Designing a minibinder against a Bet v1-like protein

The surface this binder covers is mostly a face of beta strands with adjoining loops, where hydrophobic side chains lie among charged and polar ones. It belongs to a Bet v1-like protein from the fungal group leotiomyceta. The binder has 65 residues and two helices. All structures and binding effects here are model predictions, and experiments might show something different.

Target sequence: MSLLTVESHITIDKPASEVFNFISTPSNWAGLHPGSARIIGEGITSSAVVGTRFIEVIDDGHRPVFDAHWVITRSVKDEFFQFQFPSDFAHGPFQEIVITYNITAKGEASTAFTRRMVSWVRPGADTSELAAFSENDMHNKYVAGVKARLEAK

Starting design: MKITIEELIKRFYKIVKRFNPKFKEVPSNDPEEIELLTELFRAQVRLLIIELEEVKKRERKEKKQ

Backbone model:
Amino acid sequence: MSLLTVESHITIDKPASEVFNFISTPSNWAGLHPGSARIIGEGITSSAVVGTRFIEVIDDGHRPVFDAHWVITRSVKDEFFQFQFPSDFAHGPFQEIVITYNITAKGEASTAFTRRMVSWVRPGADTSELAAFSENDMHNKYVAGVKARLEAK
Amino acid sequence: MKITIEELIKRFYKIVKRFNPKFKEVPSNDPEEIELLTELFRAQVRLLIIELEEVKKRERKEKKQ
């Protein structure tokens, strides 16, 4: 069994508070990630608090639809937002996924945004499948989508 | 008196496995992998605290019924 890490970085021409308010609101995530069709839950249409649970419906039209389960586990205004699989959820080779948003002001209207995914992978998982997941451009498309939506405003 | 990296990993997995049995031990002396394991341990502790509070709230509601 292995640990798998994926990181994506981007600079967004918006203040850190705007970046944080956008990305800490799970209902905004629909359509940013290829296949992220909708977000289901309570408390997801504004900056979500620690303990908020929600479902991300993944429907890319090529694989069976599945519901990713998430819980917000850490939030530090304008700096840090983290969510992960709850204890009773796993999917495919992934026994746990922890996603962290790091937000760093670079100026009044410039923000460094990092999306970091750290995953626990079950023993015997297909190494070519894991490599394909890590190399998939969806991770970079997500952060580019955040930038595009924020800067279109 | 010094605690070894091996002993710290052993203690880490003992705690994580009691609270979340889906985790399995990953043998490592690699400092980068230990840092990742520490990151995941902290995240897991936060998760378990949240889930324990949910259980406590559920049990209080059941007693009031």

Substitutions always refer to the binder, while three-letter residue names refer to the target unless marked otherwise. Each round modifies the current lead, initially the starting design.

On the second helix, binder position 33 grazes Leu3, 37 rests on Leu3 and Trp120, 43 meets Val98 and Gln84, and 44 hydrogen-bonds to Glu96. Are E33K, L37A, A43R and Q44I together predicted to weaken or strengthen association? They weaken it greatly, leaving no reliable pose. Lost packing or crowding by arginine could be responsible, but the effects cannot be separated.

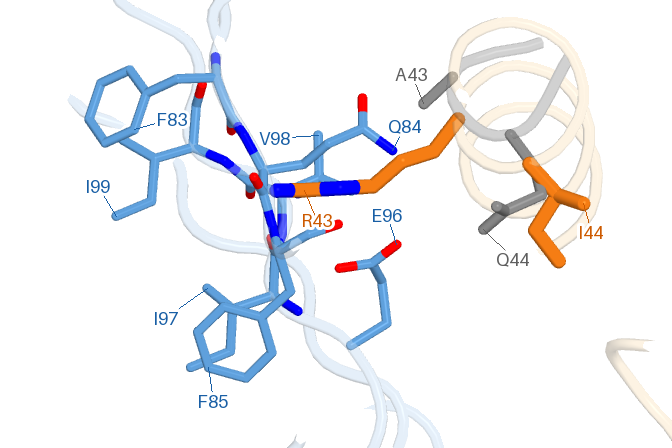
A43R and Q44I overlaid on the starting pose near Gln84, Glu96 and Val98, with old side chains gray, new ones orange and target residues blue. Each close-up shows one of several predicted models, with close polar atoms joined by dashes; some don't hold up in repeat predictions, and the text doesn't count them.

The binder's Leu36 lies against Leu3 and Val118. Does L36A undermine the predicted binding? No, it builds on it and becomes the current lead. Alanine only brushes this patch, while binder position 22 gains Trp120 and 40 gains Ser119. A smaller side chain may let the helices settle more comfortably.

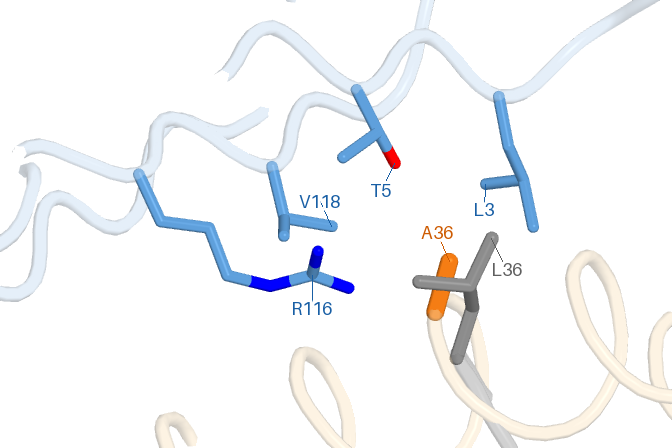
L36A beside Leu3, Thr5, Arg116 and Val118.

The binder's Phe19 and Lys22, on the first helix, touch Trp120, and its Glu39 pairs with Arg116. How do F19Q, K22R and E39P affect the computed favourability of binding? It drops sharply, and no dependable pose emerges. Proline may disrupt the second helix, and glutamine gives up aromatic packing, though neither is tested alone.

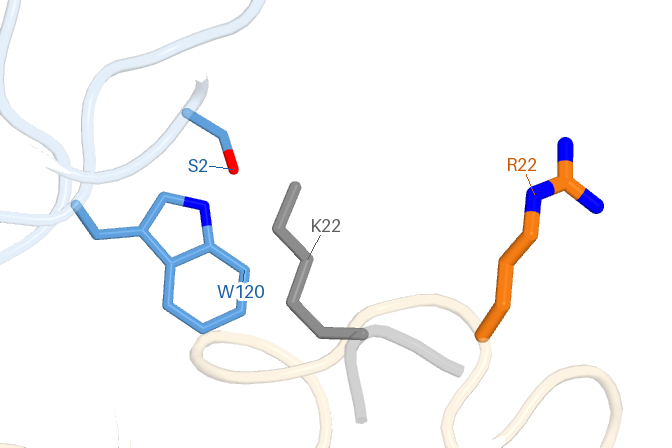
K22R overlaid on the earlier pose near Ser2 and Trp120.

Is a variant with R18Y, L40K and Q44K expected to keep, gain or lose binding, given that the old residues contact Glu96 and Trp120, with 40 also covering Val118 and Ser119? It is likely to lose a great deal. The binder's Lys44 pairs with Glu96, but its positions 18, 19 and 22 all leave Trp120. One new salt bridge apparently cannot replace that packing.

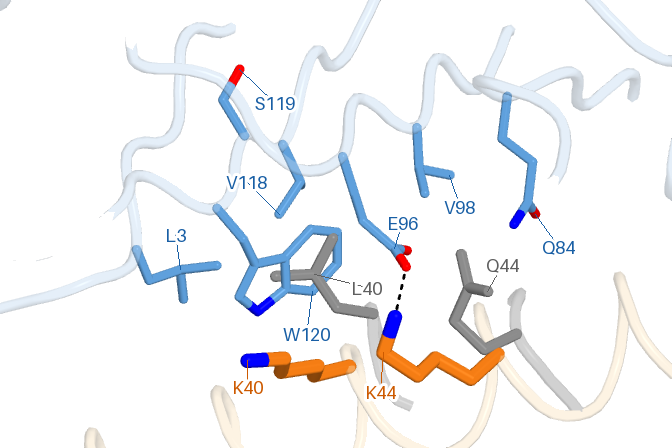
L40K and Q44K near Glu96, Val118 and Trp120.

The binder's Arg46 lies on Thr73 and Arg74, putting two positive charges close together. Would R46V be predicted to bind better or worse than the current lead? Worse. Valine keeps both contacts without the repulsion, but binder position 18 loses its Glu96 salt bridge and 22 loses Trp120. Simply removing the charge seems insufficient, and valine is also a poor helix former.

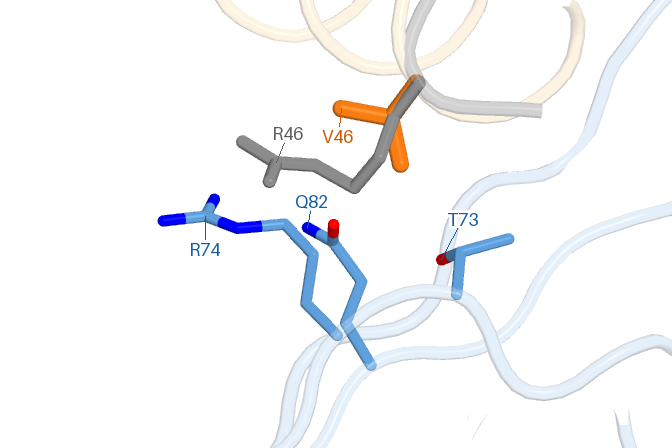
R46V beside Thr73, Arg74 and Gln82.

Does F19Y, at a ring that rests on Trp120, weaken or strengthen the modelled association? It strengthens it, and this variant takes over as the current lead. Tyrosine retains the packing and hydrogen-bonds to Glu96. Its hydroxyl probably suits this spot because an acid sits beside the target's aromatic ring.

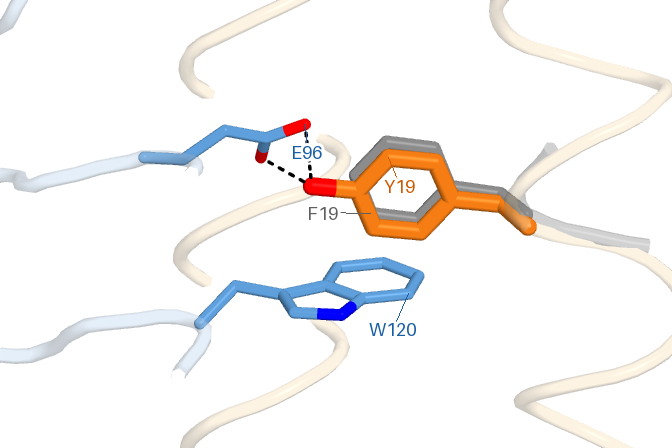
F19Y with Glu96 and Trp120.

The binder's Leu40 now covers Val98, Val118, Ser119 and Trp120. Does L40K alone undermine predicted binding? No, it keeps pace, although leucine is retained. Lysine's long carbon chain still lies on Val118 and Trp120 while its charged tip reaches Glu96, plausibly offsetting the packing it gives up.

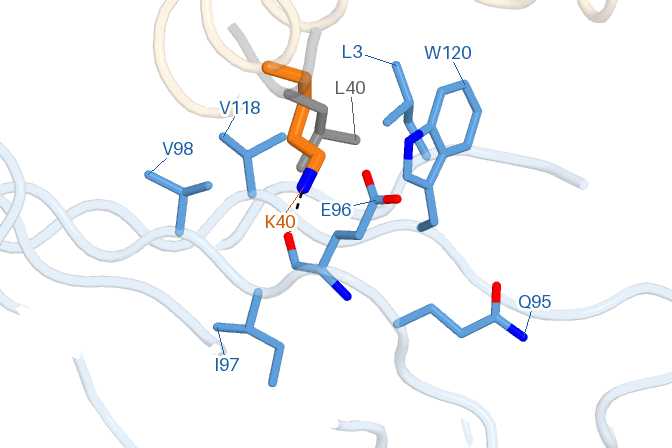
L40K among Leu3, Glu96, Val118 and Trp120.

Binder position 18 contacts Gln95, Glu96 and Trp120, while 14 grazes Asp88, 35 grazes Arg116 and 36 brushes the Leu3 patch. What do K14R, R18Y, E35N and A36V do to computed favourability? It goes down. The new tyrosine reaches Met1, Gln95 and Trp120 but cannot form the Glu96 salt bridge. That loss, or renewed bulk against Leu3 at 36, may contribute.

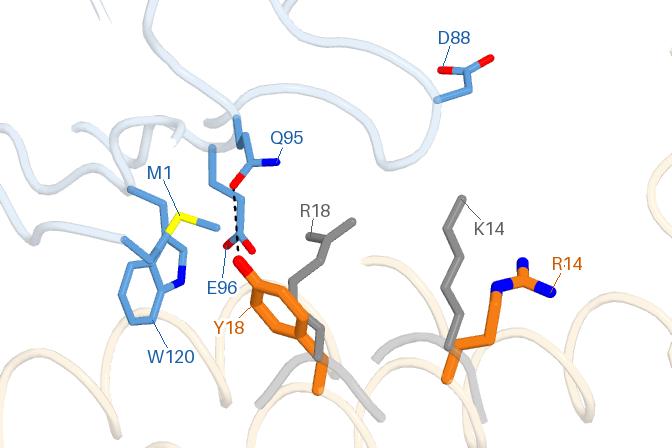
R18Y and K14R near Met1, Asp88, Gln95, Glu96 and Trp120.

Y19K, L40I, A43D and Q44E replace residues touching Gln84, Glu96, Val98, Val118 and Trp120. Should we expect binding to be kept, gained or lost? A severe loss is likely, as the model finds no convincing arrangement. Removing an aromatic ring while placing two acids near Glu96 is a plausible cause.

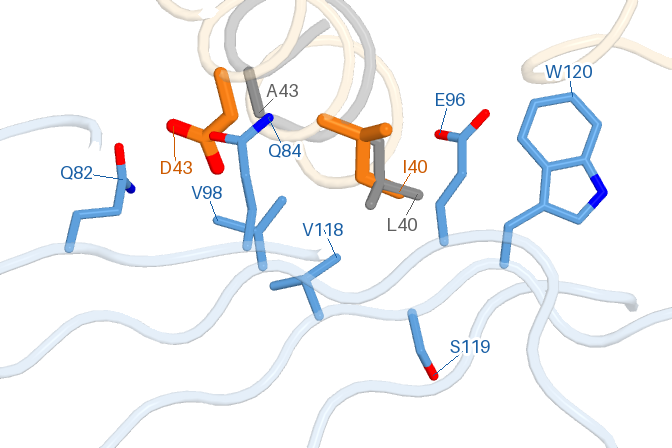
A43D and L40I overlaid on the earlier pose near Gln84, Glu96, Val98 and Trp120.

Would L40D, replacing the leucine over Val98, Val118 and Trp120, give better or worse predicted binding? Far worse, with no trustworthy pose. Unlike lysine, aspartate offers little carbon surface for packing and probably repels Glu96.

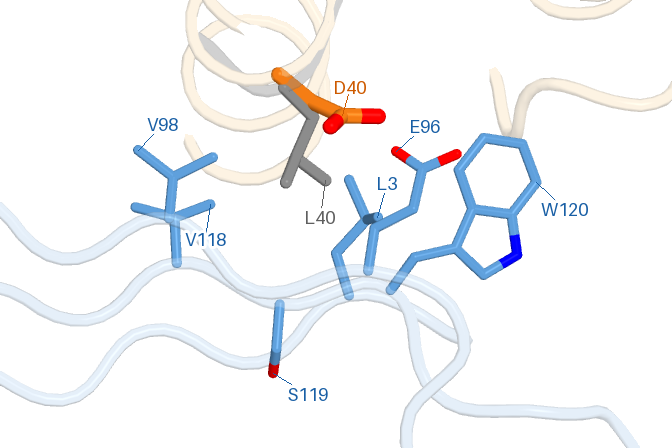
L40D overlaid on the earlier pose near Glu96, Val98, Val118 and Trp120.

The binder's Glu33 now leans on Leu3. Is E33S expected to weaken or strengthen association? It weakens it. Serine scarcely reaches Leu3, and despite new Trp120 contacts, binder position 11 loses Ser87 and 18 loses its Glu96 salt bridge. The longer side chain may help hold the binder in register.

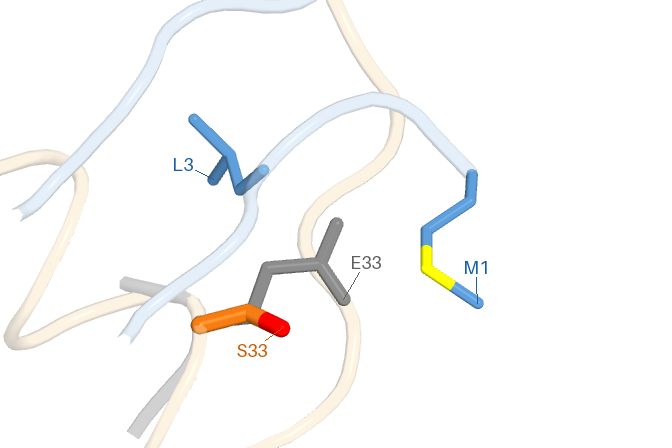
E33S beside Met1 and Leu3.

Binder position 14 grazes Asp88, 33 and 36 lie by Leu3, and 54 pairs with Arg53. Do K14F, E33D, A36V and E54A undermine the current lead's modelled binding? Yes, badly. Leu3 stays in contact, but the pose shifts and the salt bridges to Arg53 and Glu96 disappear. Altering both ends of the interface may unseat the binder.

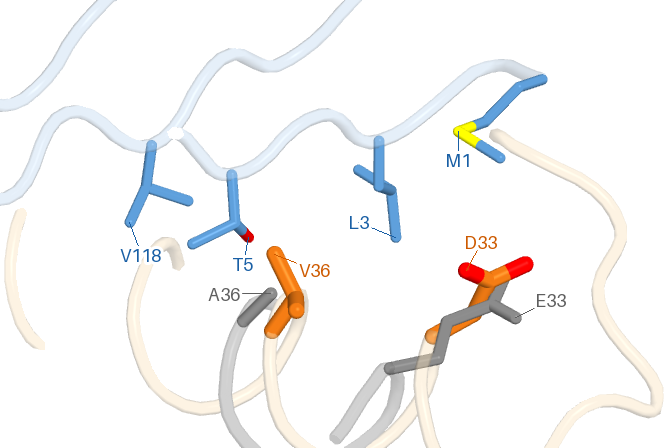
A36V and E33D near Met1, Leu3, Thr5 and Val118.

The binder's Arg18 pairs with Glu96, its Glu39 pairs with Arg116, and its Arg46 still faces Arg74. How does predicted favourability respond to R18K, E39T and R46D? It goes up, and all three are carried forward. Lysine keeps Glu96 and Trp120, threonine hydrogen-bonds to Arg116 and touches Val118, and aspartate forms a salt bridge with Arg74 and a hydrogen bond to Gln82. Turning repulsion into attraction is an appealing explanation, but no substitution can take sole credit.

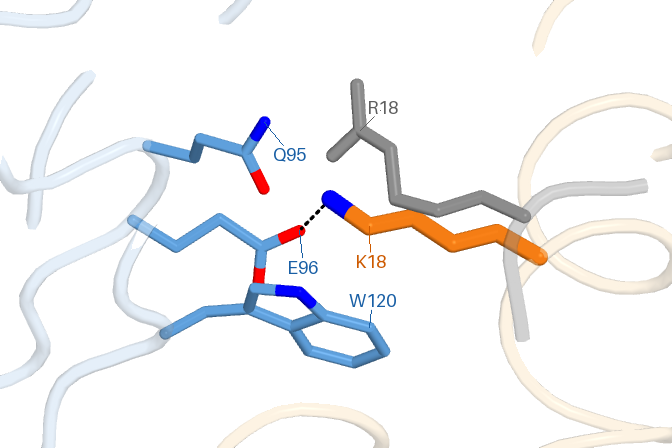
R18K with Gln95, Glu96 and Trp120.

Is E51Y, which replaces a hydrogen-bond partner of Ser87, expected to keep, gain or lose binding? It is likely to lose some. Tyrosine only skims Arg53 and Ser87, and binder position 11 loses a salt bridge to Asp88. This loop seems to prefer a well-placed polar group to a large ring.

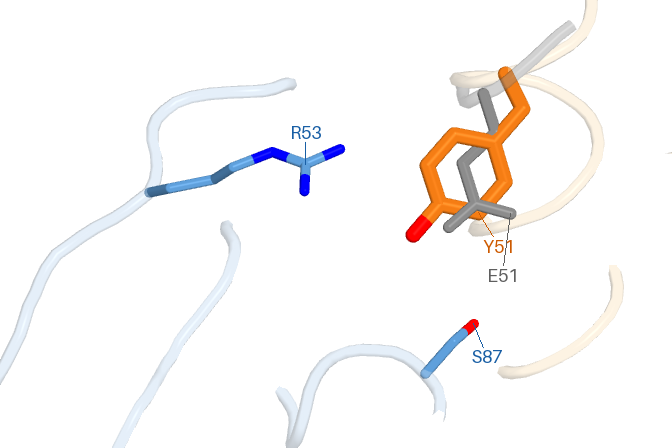
E51Y near Arg53 and Ser87.

Binder position 35 grazes Arg116, 43 meets Gln84 and Val98, 47 covers Val71, Thr73, Pro86 and Ser87, and 51 bonds to Ser87. Would E35R, A43G, L47F and E51D make predicted binding better or worse? Neither, and the current lead stands. Phenylalanine adds Arg53 and arginine pairs with Glu7, while glycine loses Val98 and aspartate loses Ser87. Gains and losses may cancel.

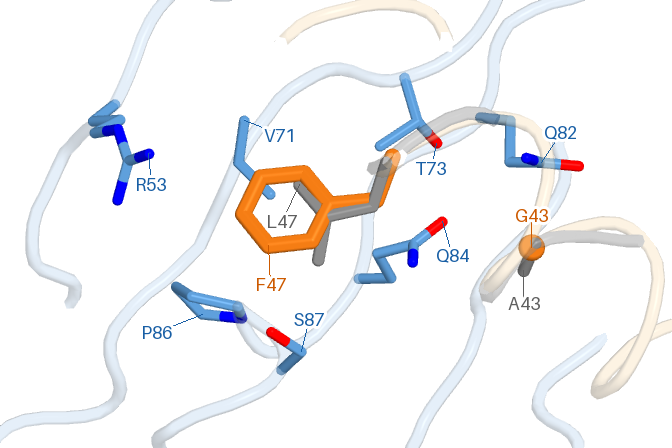
L47F and A43G near Arg53, Val71, Thr73, Gln84 and Pro86.

The binder's Ala43 touches Val98, and its backbone hydrogen-bonds to Gln84. Does A43V weaken or strengthen computed association? It weakens it. Valine contacts Gln82, Gln84 and Val98, but the backbone bond goes, as do first-helix links to Ser87, Asp88 and Glu96. The extra bulk probably prevents a close approach.

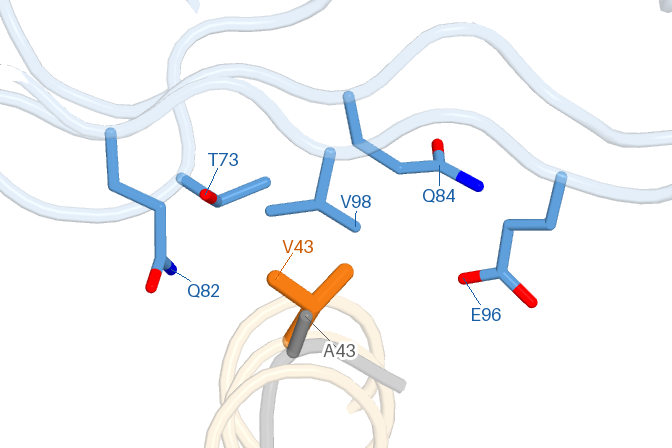
A43V beside Gln82, Gln84 and Val98.

Binder positions 21 and 45 make no lasting target contact, 22 touches Trp120, and 50 rests on the target's Val50 and Thr73. Do P21K, K22E, V45L and I50V undermine predicted binding? No, they build on it and form the new current lead. Glutamate keeps Trp120, valine sits on Gly51 and Thr73, and the binder's Tyr19 gains a hydrogen bond to Trp120. These modest changes do not clearly explain the gain, although lysine and leucine may favour helical structure at 21 and 45.

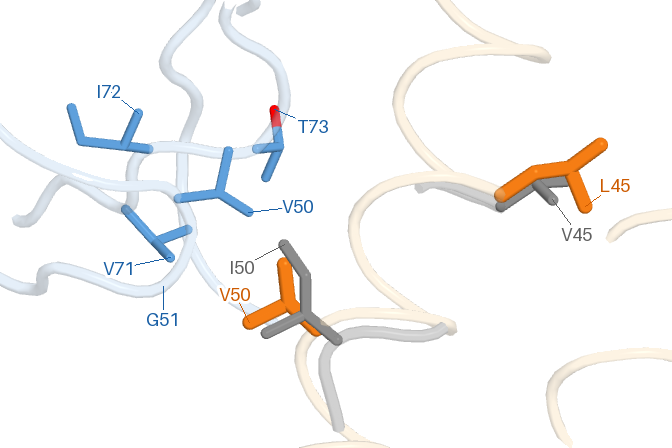
I50V and V45L near the target's Val50, Gly51 and Thr73.

Binder positions 18 and 37 touch Trp120, 37 also meets Leu3, 39 contacts Arg116 and Val118, and 54 pairs with Arg53. What happens to modelled favourability with K18I, L37F, T39E and E54K? It goes down. Isoleucine keeps Trp120 and glutamate pairs with Arg116, but phenylalanine trades Leu3 and Trp120 for Met1, and lysine abandons Arg53. Either loss could matter.

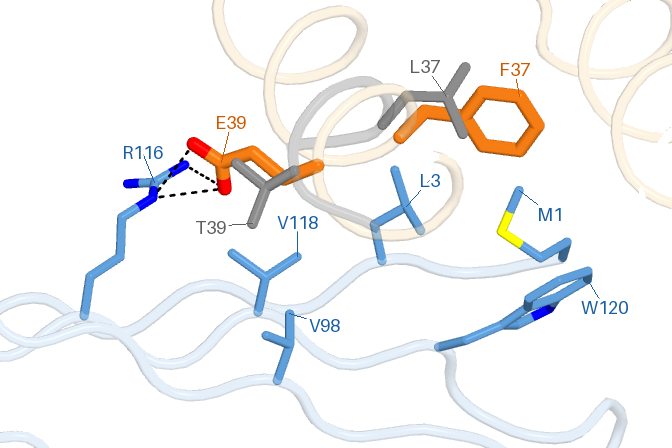
T39E and L37F near Met1, Leu3, Arg116, Val118 and Trp120.

The binder's Asn20 has no stable contact with the target. Is N20S expected to keep, gain or lose binding? It is likely to keep it and is not adopted. Serine also stays clear of the target, which presumably explains the tolerance.

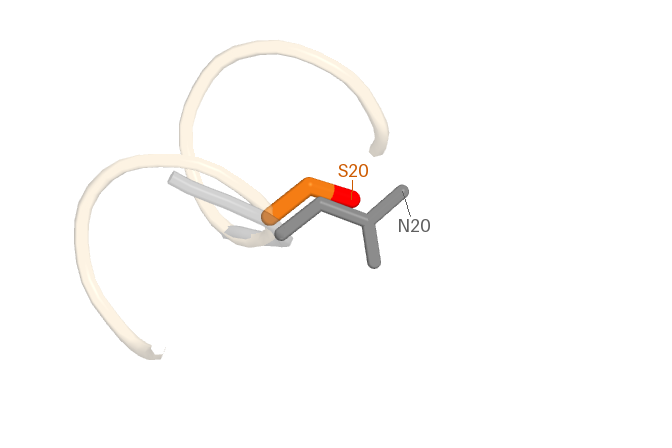
N20S, with no target residue close enough to be drawn.

The best design overall carries R18K, F19Y, P21K, K22E, L36A, E39T, V45L, R46D and I50V. Its interface is modelled with confidence, and it is predicted to bind far better than the start.

Final design: MKITIEELIKRFYKIVKKYNKEFKEVPSNDPEEIEALTTLFRAQLDLLIVELEEVKKRERKEKKQ

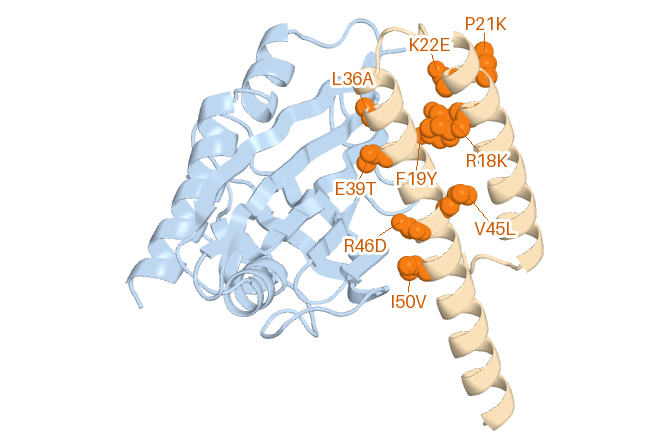
The final complex, with the target pale blue, the binder pale orange and side chains that differ from the start as orange spheres.

The predictions favour a binder that covers Leu3, Val118 and Trp120, using leucines at 37 and 40, with Trp120 also met by lysine at 18 and by a tyrosine at 19 that bonds to Glu96. Position 40 tolerates lysine, while 36 and 43 do best with alanine among the residues tried singly. Leucine at 47 and valine at 50 cover the area around Thr73.

The favoured polar partners are glutamate at 33 against Leu3, arginine at 11 and glutamate at 51 for Ser87, and glutamine at 44 for Glu96. Threonine at 39, aspartate at 46 and glutamate at 54 meet Arg116, Arg74 and Arg53 respectively, though their support comes from combined substitutions. The predictions most clearly discourage aspartate at 40, valine at 43 or 46, serine at 33 and tyrosine at 51.